Researcher: The binder covers a patch of strands and adjoining loops on the Bacillus exosporium leader peptide. What holds it there?

Target sequence: MNNCKNNGLSAVPCPVPQTSVTPILQGPPGPPGPPGPGAIESAFRANKTTVQPITAITVETVIFEDELFDFNNEYDGSTTFVPKQEGVYQINSNIVFAPNTGDSYFVRFNMVINGVVVATDLSSNNIATTSFTLATIYGLNPGDNVNIQIFSSVGGTAAFLTGQESSSFSAARFPFTSPIP

Starting 71-residue minibinder: DELQEIKDLFREVYLELRSEITEKNYKKMKAFFEENGLFELILEASQNWSEEIRKRLLRSMQRNYVKVFGN

Structure prediction before any mutation:
Amino acid sequence: MNNCKNNGLSAVPCPVPQTSVTPILQGPPGPPGPPGPGAIESAFRANKTTVQPITAITVETVIFEDELFDFNNEYDGSTTFVPKQEGVYQINSNIVFAPNTGDSYFVRFNMVINGVVVATDLSSNNIATTSFTLATIYGLNPGDNVNIQIFSSVGGTAAFLTGQESSSFSAARFPFTSPIP
Amino acid sequence: DELQEIKDLFREVYLELRSEITEKNYKKMKAFFEENGLFELILEASQNWSEEIRKRLLRSMQRNYVKVFGN
């Protein structure tokens, strides 16, 4: 029972009828609704937070350790995005590479889907630290493995920018419900 | 044609590095480059480079192969 007694003029205030008694007919828009049938939120972003040694003349998979978000549990926390839904995805990544040598070198920075390079940023005739960026829109099927690979003619490190400019790997599914054409 | 030029330079560089790279290891290294499409990648990355700069790149890569994979 509440503290208000039915004995009338007690010193204890009667509980007022609670309730949001006034419907808000013109309030601000509410939050976005849930996804429609067959449209589950699918997006992740992971930042690179450690310097990664890169061995010369080998293909190495770049590690992005710090998951900022992963709405559908599609990123493995290390290297690989595995979509759970068929769709068209925006896929992005960037890193900085610092060579261990003053020699001229080249780097191939690749987006790889199921072991096949589908996008590349090739930089050649480099002598200093160089940045790399990939951005593409690509159709994916459930279970596709998407990761980022680097090949350098010389040894060095995959490094990163920090803060809001962080080097990252990210993807987001467009809200299309049609099959990939 | 152009790819063969890269392969010929690759052998020429190996001959300069015989004191550092055994013939047995050269054969493994060449097979590794062929199997992984590295000659094609070198050609793509070194377009418009002088022969001297291409040889410097190839020398660096051969030395790195030995460093990474051993003799």

Modeller: Binder helices 3 and 4 lie across the target's Phe106, Arg108, Leu122 and Phe151, and helix 4 reaches the target loop carrying Thr55, Ala56 and Ile57. All structures and outcomes here are computed, so experiments might disagree.

Researcher: Is the F69H variant worse at binding than the starting design?

Modeller: No, it is predicted to be better and becomes the baseline. The binder's Phe69, in helix 4, only rests against target Ile57. Histidine keeps that contact and adds hydrogen bonds to the target's Ile57 backbone and Thr58, so a polar ring seems to suit this loop.

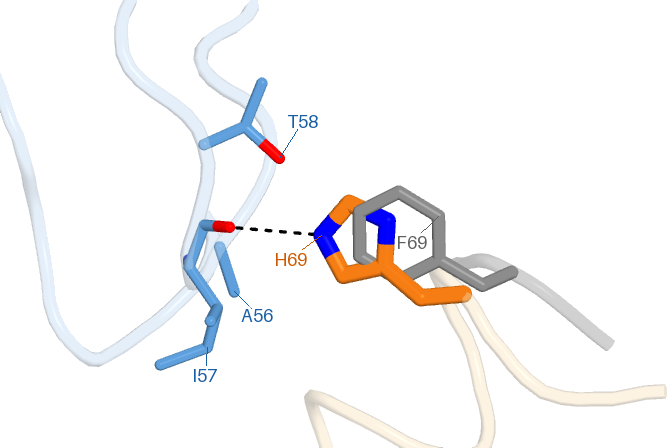
F69H beside target Ala56, Ile57 and Thr58, with the old side chain gray, the new one orange and the target's residues blue. Here and below, any dashes link polar atoms that lie close in one sampled model; the description keeps to bonds found in a majority of the models.

Researcher: Consider N64H. Does it raise, lower or preserve binding?

Modeller: It sharply lowers predicted binding. The binder's Asn64, in helix 4, touches target Ala56 and hydrogen-bonds to the backbone of target Ser153. With histidine the binder cannot be placed reliably; perhaps the rigid ring fits poorly between those loops.

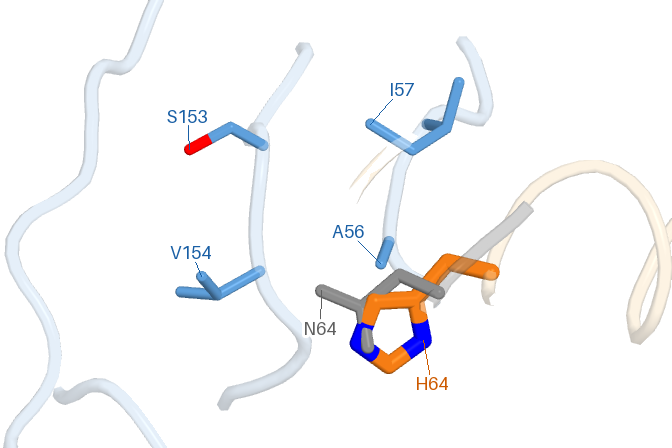
N64H near target Ala56, Ser153 and Val154.

Researcher: What does M61I+N64Q do to binding?

Modeller: It is expected to weaken it greatly. The binder's Met61, in helix 4, spans target Ile57, Phe106 and Ser153, which a shorter, branched isoleucine might not manage. But the variant's position is uncertain, and neither mutation can be blamed alone.

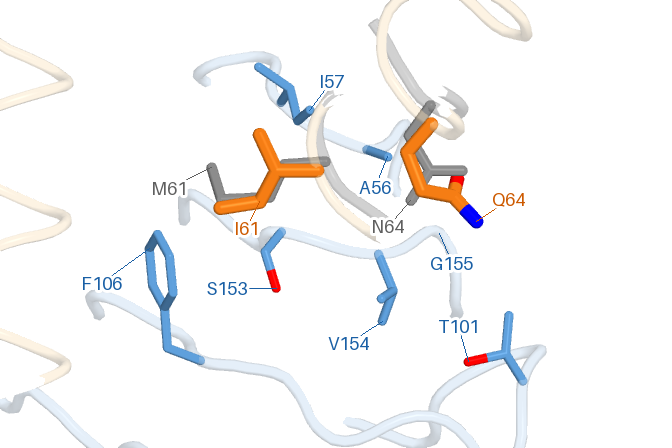
M61I+N64Q among target Ala56, Ile57, Phe106 and Ser153.

Researcher: Is S60K a stronger or weaker binder than the baseline?

Modeller: Much weaker, as modelled. The binder's Ser60, in helix 4, just grazes target Asp103 and Val154. Lysine could in principle pair with the aspartate, yet no dependable complex emerges, possibly for lack of room.

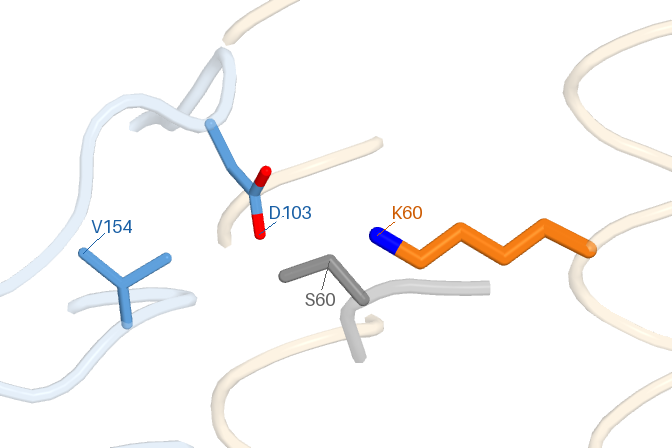
S60K laid onto the earlier design's pose, near target Asp103 and Val154.

Researcher: Is N64E likely to make the binder stickier?

Modeller: No, predicted binding is about unchanged, so asparagine stays. Glutamate keeps target Ala56 and trades the Ser153 hydrogen bond for contact with Val154. The binder's His69 loses its Ile57 packing and Thr58 bond, while its Leu57 gains target Tyr105. These changes may cancel.

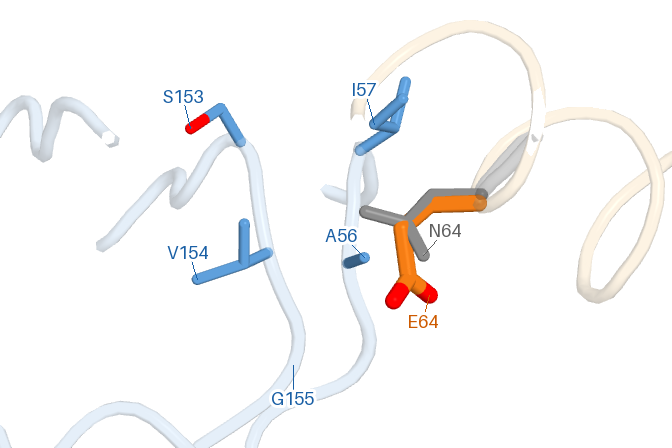
N64E beside target Ala56, Ser153 and Val154.

Researcher: Tell me whether L38I+L41M leaves binding better or worse.

Modeller: Far better in the prediction, and both join the baseline. In binder helix 3, Ile38 still meets target Phe151, while Met41 keeps Phe106, Arg108 and Phe151 but leaves Leu122. Elsewhere, binder Phe33 reaches target Ile57, binder Glu44 forms a salt bridge with Arg108, and binder Ser60 hydrogen-bonds to Asp103. The pair may reseat the binder, though their shares cannot be separated.

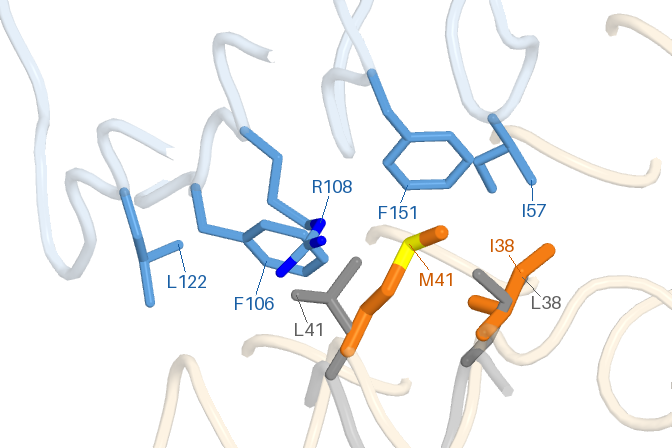
L38I+L41M with target Phe106, Arg108, Leu122 and Phe151.

Researcher: Is I42L+Y65A worse than this baseline?

Modeller: Yes, it is computed to be far worse, with no trustworthy placement. Binder Ile42, in helix 3, leans on target Phe106, and binder Tyr65, in helix 4, skims target Ile57. Altered branching, the lost ring or both could be responsible.

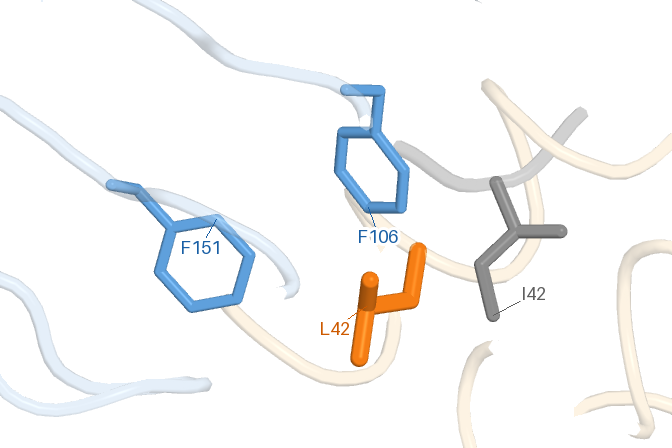
I42L near target Phe106 and Phe151.

Researcher: Does A45Q raise, lower or preserve binding?

Modeller: It lowers modelled binding steeply. Binder Ala45, in helix 3, sits against target Phe106, its backbone bonded to Ser124. Glutamine keeps both and adds target Leu122 and a bond to the Ser123 backbone, but binder Ile42 comes off Phe106. The extra bulk may disturb neighbouring packing.

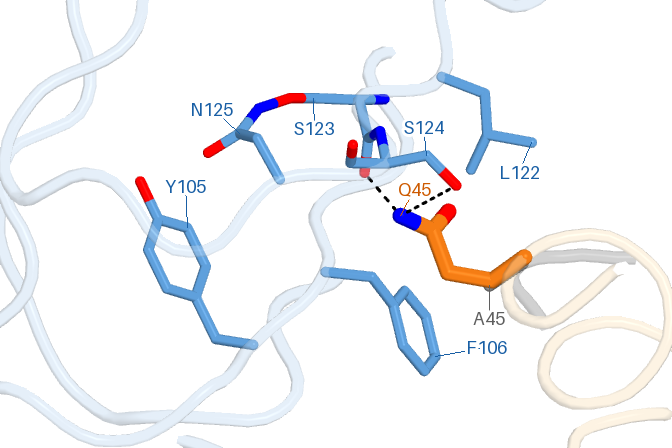
A45Q among target Phe106, Leu122, Ser123 and Ser124.

Researcher: What does E44R do?

Modeller: It greatly weakens predicted binding. Binder Glu44, in helix 3, pairs with target Arg108 and touches Leu122. Arginine puts a positive charge beside Arg108, probably turning attraction into repulsion, and binder Ser60 stops packing against target Asp103.

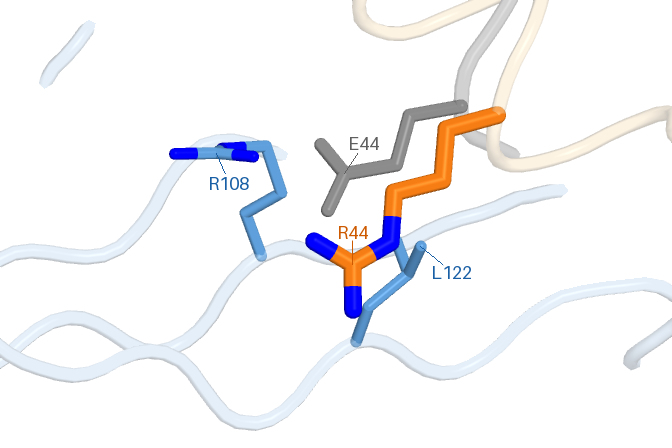
E44R beside target Arg108 and Leu122.

Researcher: Is the S50D variant stronger or weaker?

Modeller: Stronger, by prediction, and it joins the baseline. Neither serine nor aspartate at this binder loop position touches the target consistently, so the contacts do not explain the gain.

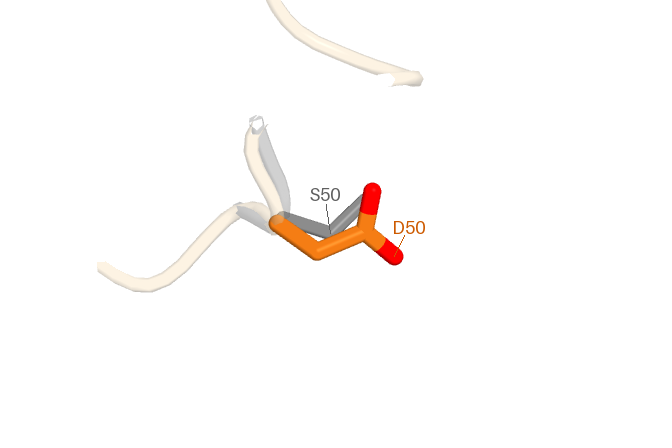
S50D, with no target residue close enough to draw.

Researcher: Is S60N likely to make the binder stickier?

Modeller: No, it is expected to be far less sticky. Binder Ser60 nestles against target Asp103 and hydrogen-bonds to it, whereas asparagine makes only glancing contact. Together with lysine's result, this suggests the position needs a small side chain.

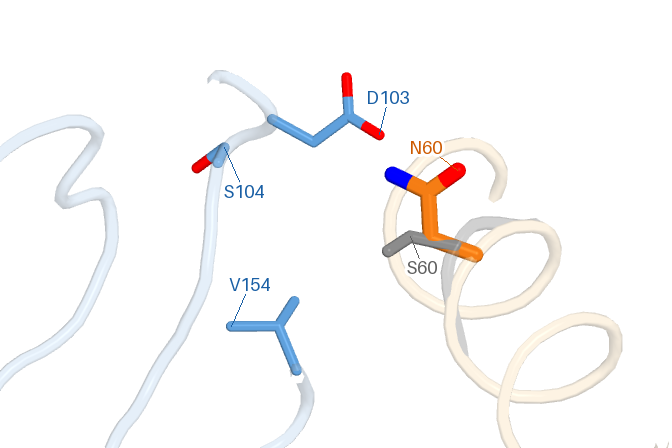
S60N near target Asp103, Ser104 and Val154.

Researcher: Does S60N+N64Q leave binding better or worse?

Modeller: Far worse, as computed. The hydrogen bonds to target Asp103 and Ser153 disappear, binder Gln64 lies against target Ala56 and Val154, and binder His69 loses its Ile57 packing. S60N alone is also very costly, so it could account for the drop.

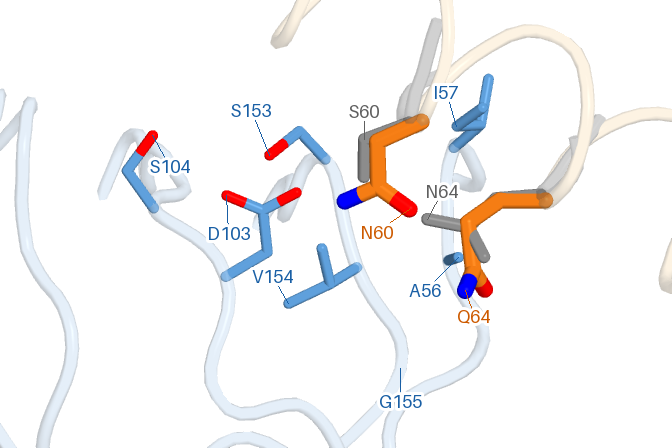
S60N+N64Q with target Ala56, Asp103, Ser153 and Val154.

Researcher: Is W49Y worse than the baseline?

Modeller: No, it is predicted to be equivalent, and tryptophan stays. Trp49, in a binder loop, covers target Ser124 and Asn125. Tyrosine gives up Ser124 but keeps Asn125 and hydrogen-bonds to its backbone, apparently an even trade.

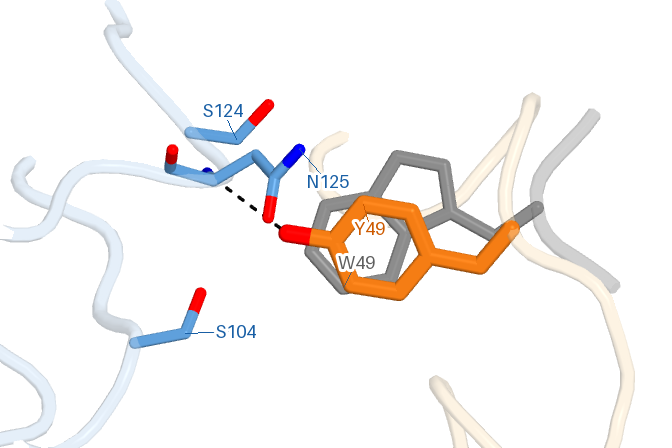
W49Y beside target Ser124 and Asn125.

Researcher: Consider W49Y+N64Q. Does binding rise, fall or hold?

Modeller: Predicted binding holds, and the baseline stands. Tyrosine behaves as before. Binder Gln64 touches target Ala56, Ile57 and Val154 without the Ser153 bond, and binder His69 loses its Ile57 packing. Glutamine thus seems tolerable, which casts suspicion on M61I in the earlier pair, although that baseline differs.

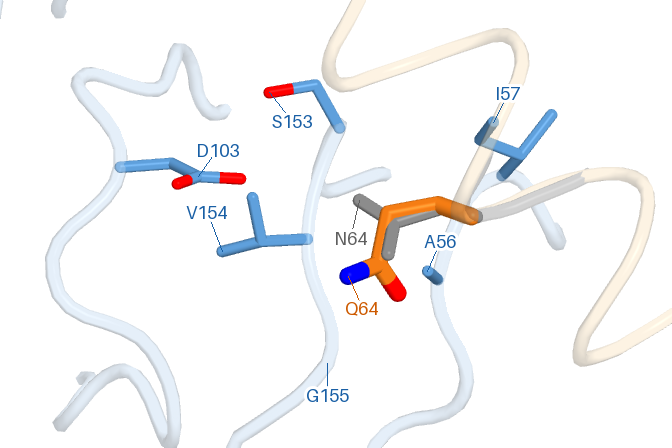
N64Q among target Ala56, Ile57, Ser153 and Val154.

Researcher: What does F32L+L57S do to binding?

Modeller: It weakens modelled binding severely and leaves the binder's placement unresolved. Binder Phe32, in helix 2, contacts target Ile57, while binder Leu57, in helix 4, presses on target Phe106. Both mutations remove hydrophobic surface, and either could matter.

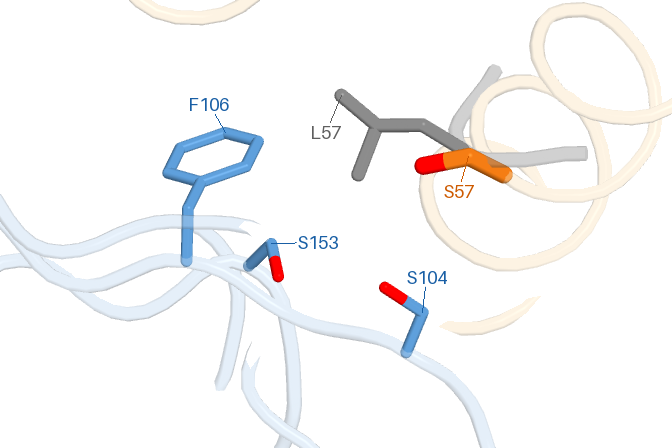
L57S near target Ser104, Phe106 and Ser153.

Researcher: Is V68T stronger or weaker than the baseline?

Modeller: Weaker in the prediction. Binder Val68, in helix 4, touches target Thr55, as does the similarly shaped threonine, whose hydroxyl may suit the contact less. Binder His69 also loses its Ile57 packing, but other variants tolerate that loss.

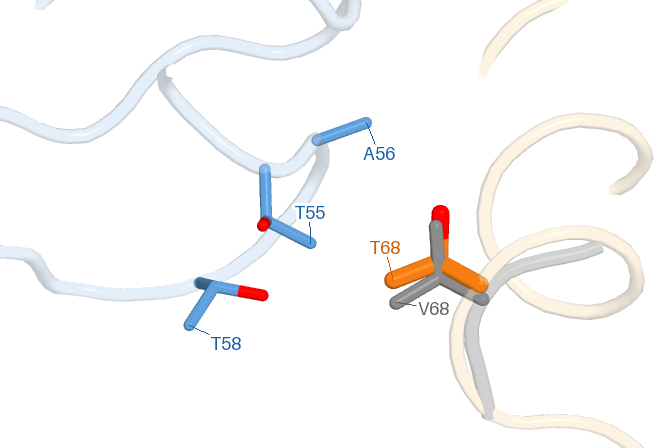
V68T beside target Thr55, Ala56 and Thr58.

Researcher: Is E44D likely to make the binder stickier?

Modeller: No, it is predicted to be less sticky. Aspartate keeps the charge but only brushes target Arg108 and Leu122, presumably too short to make glutamate's salt bridge.

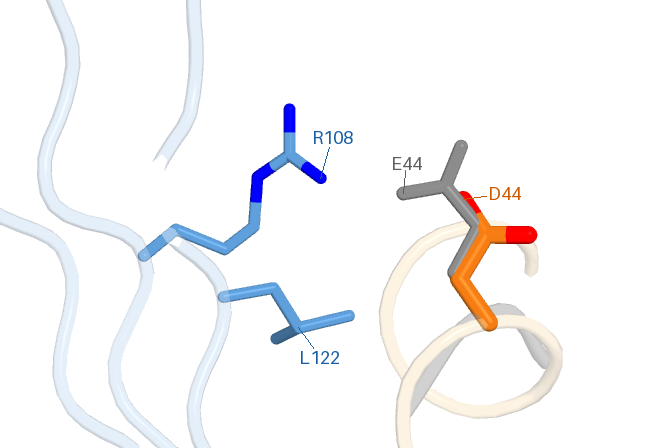
E44D near target Arg108 and Leu122.

Researcher: Which design comes out best overall?

Modeller: The one carrying L38I+L41M+S50D+F69H, predicted to bind far better than the start, with a confidently modelled interface.

Its sequence: DELQEIKDLFREVYLELRSEITEKNYKKMKAFFEENGIFEMILEASQNWDEEIRKRLLRSMQRNYVKVHGN

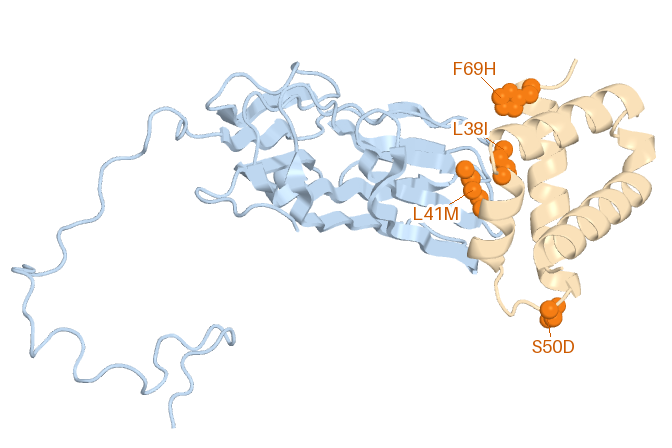
The final complex, with the target pale blue, the binder pale orange and the side chains that differ from the start as orange spheres.

Researcher: So what does this target want from a binder?

Modeller: The predictions favor hydrophobic cover for target Phe106, Phe151 and Ile57, supplied by the binder's Phe32, Phe33, Ile38, Met41, Ile42, Leu57 and Met61. Around that core they favor well-fitted polar groups on the binder: Glu44 reaching target Arg108, a small Ser60 at target Asp103, and His69 bonding to the target's Ile57 and Thr58.

Elsewhere on the binder they prefer a small Ala45, a nonpolar Val68 and, for unclear reasons, Asp50. Position 49 accepts tryptophan or tyrosine, and 64 accepts asparagine, glutamate or apparently glutamine, but not histidine. They argue against a positive or shortened side chain at 44, extra bulk at 45 or 60, and stripping hydrophobic surface from the core.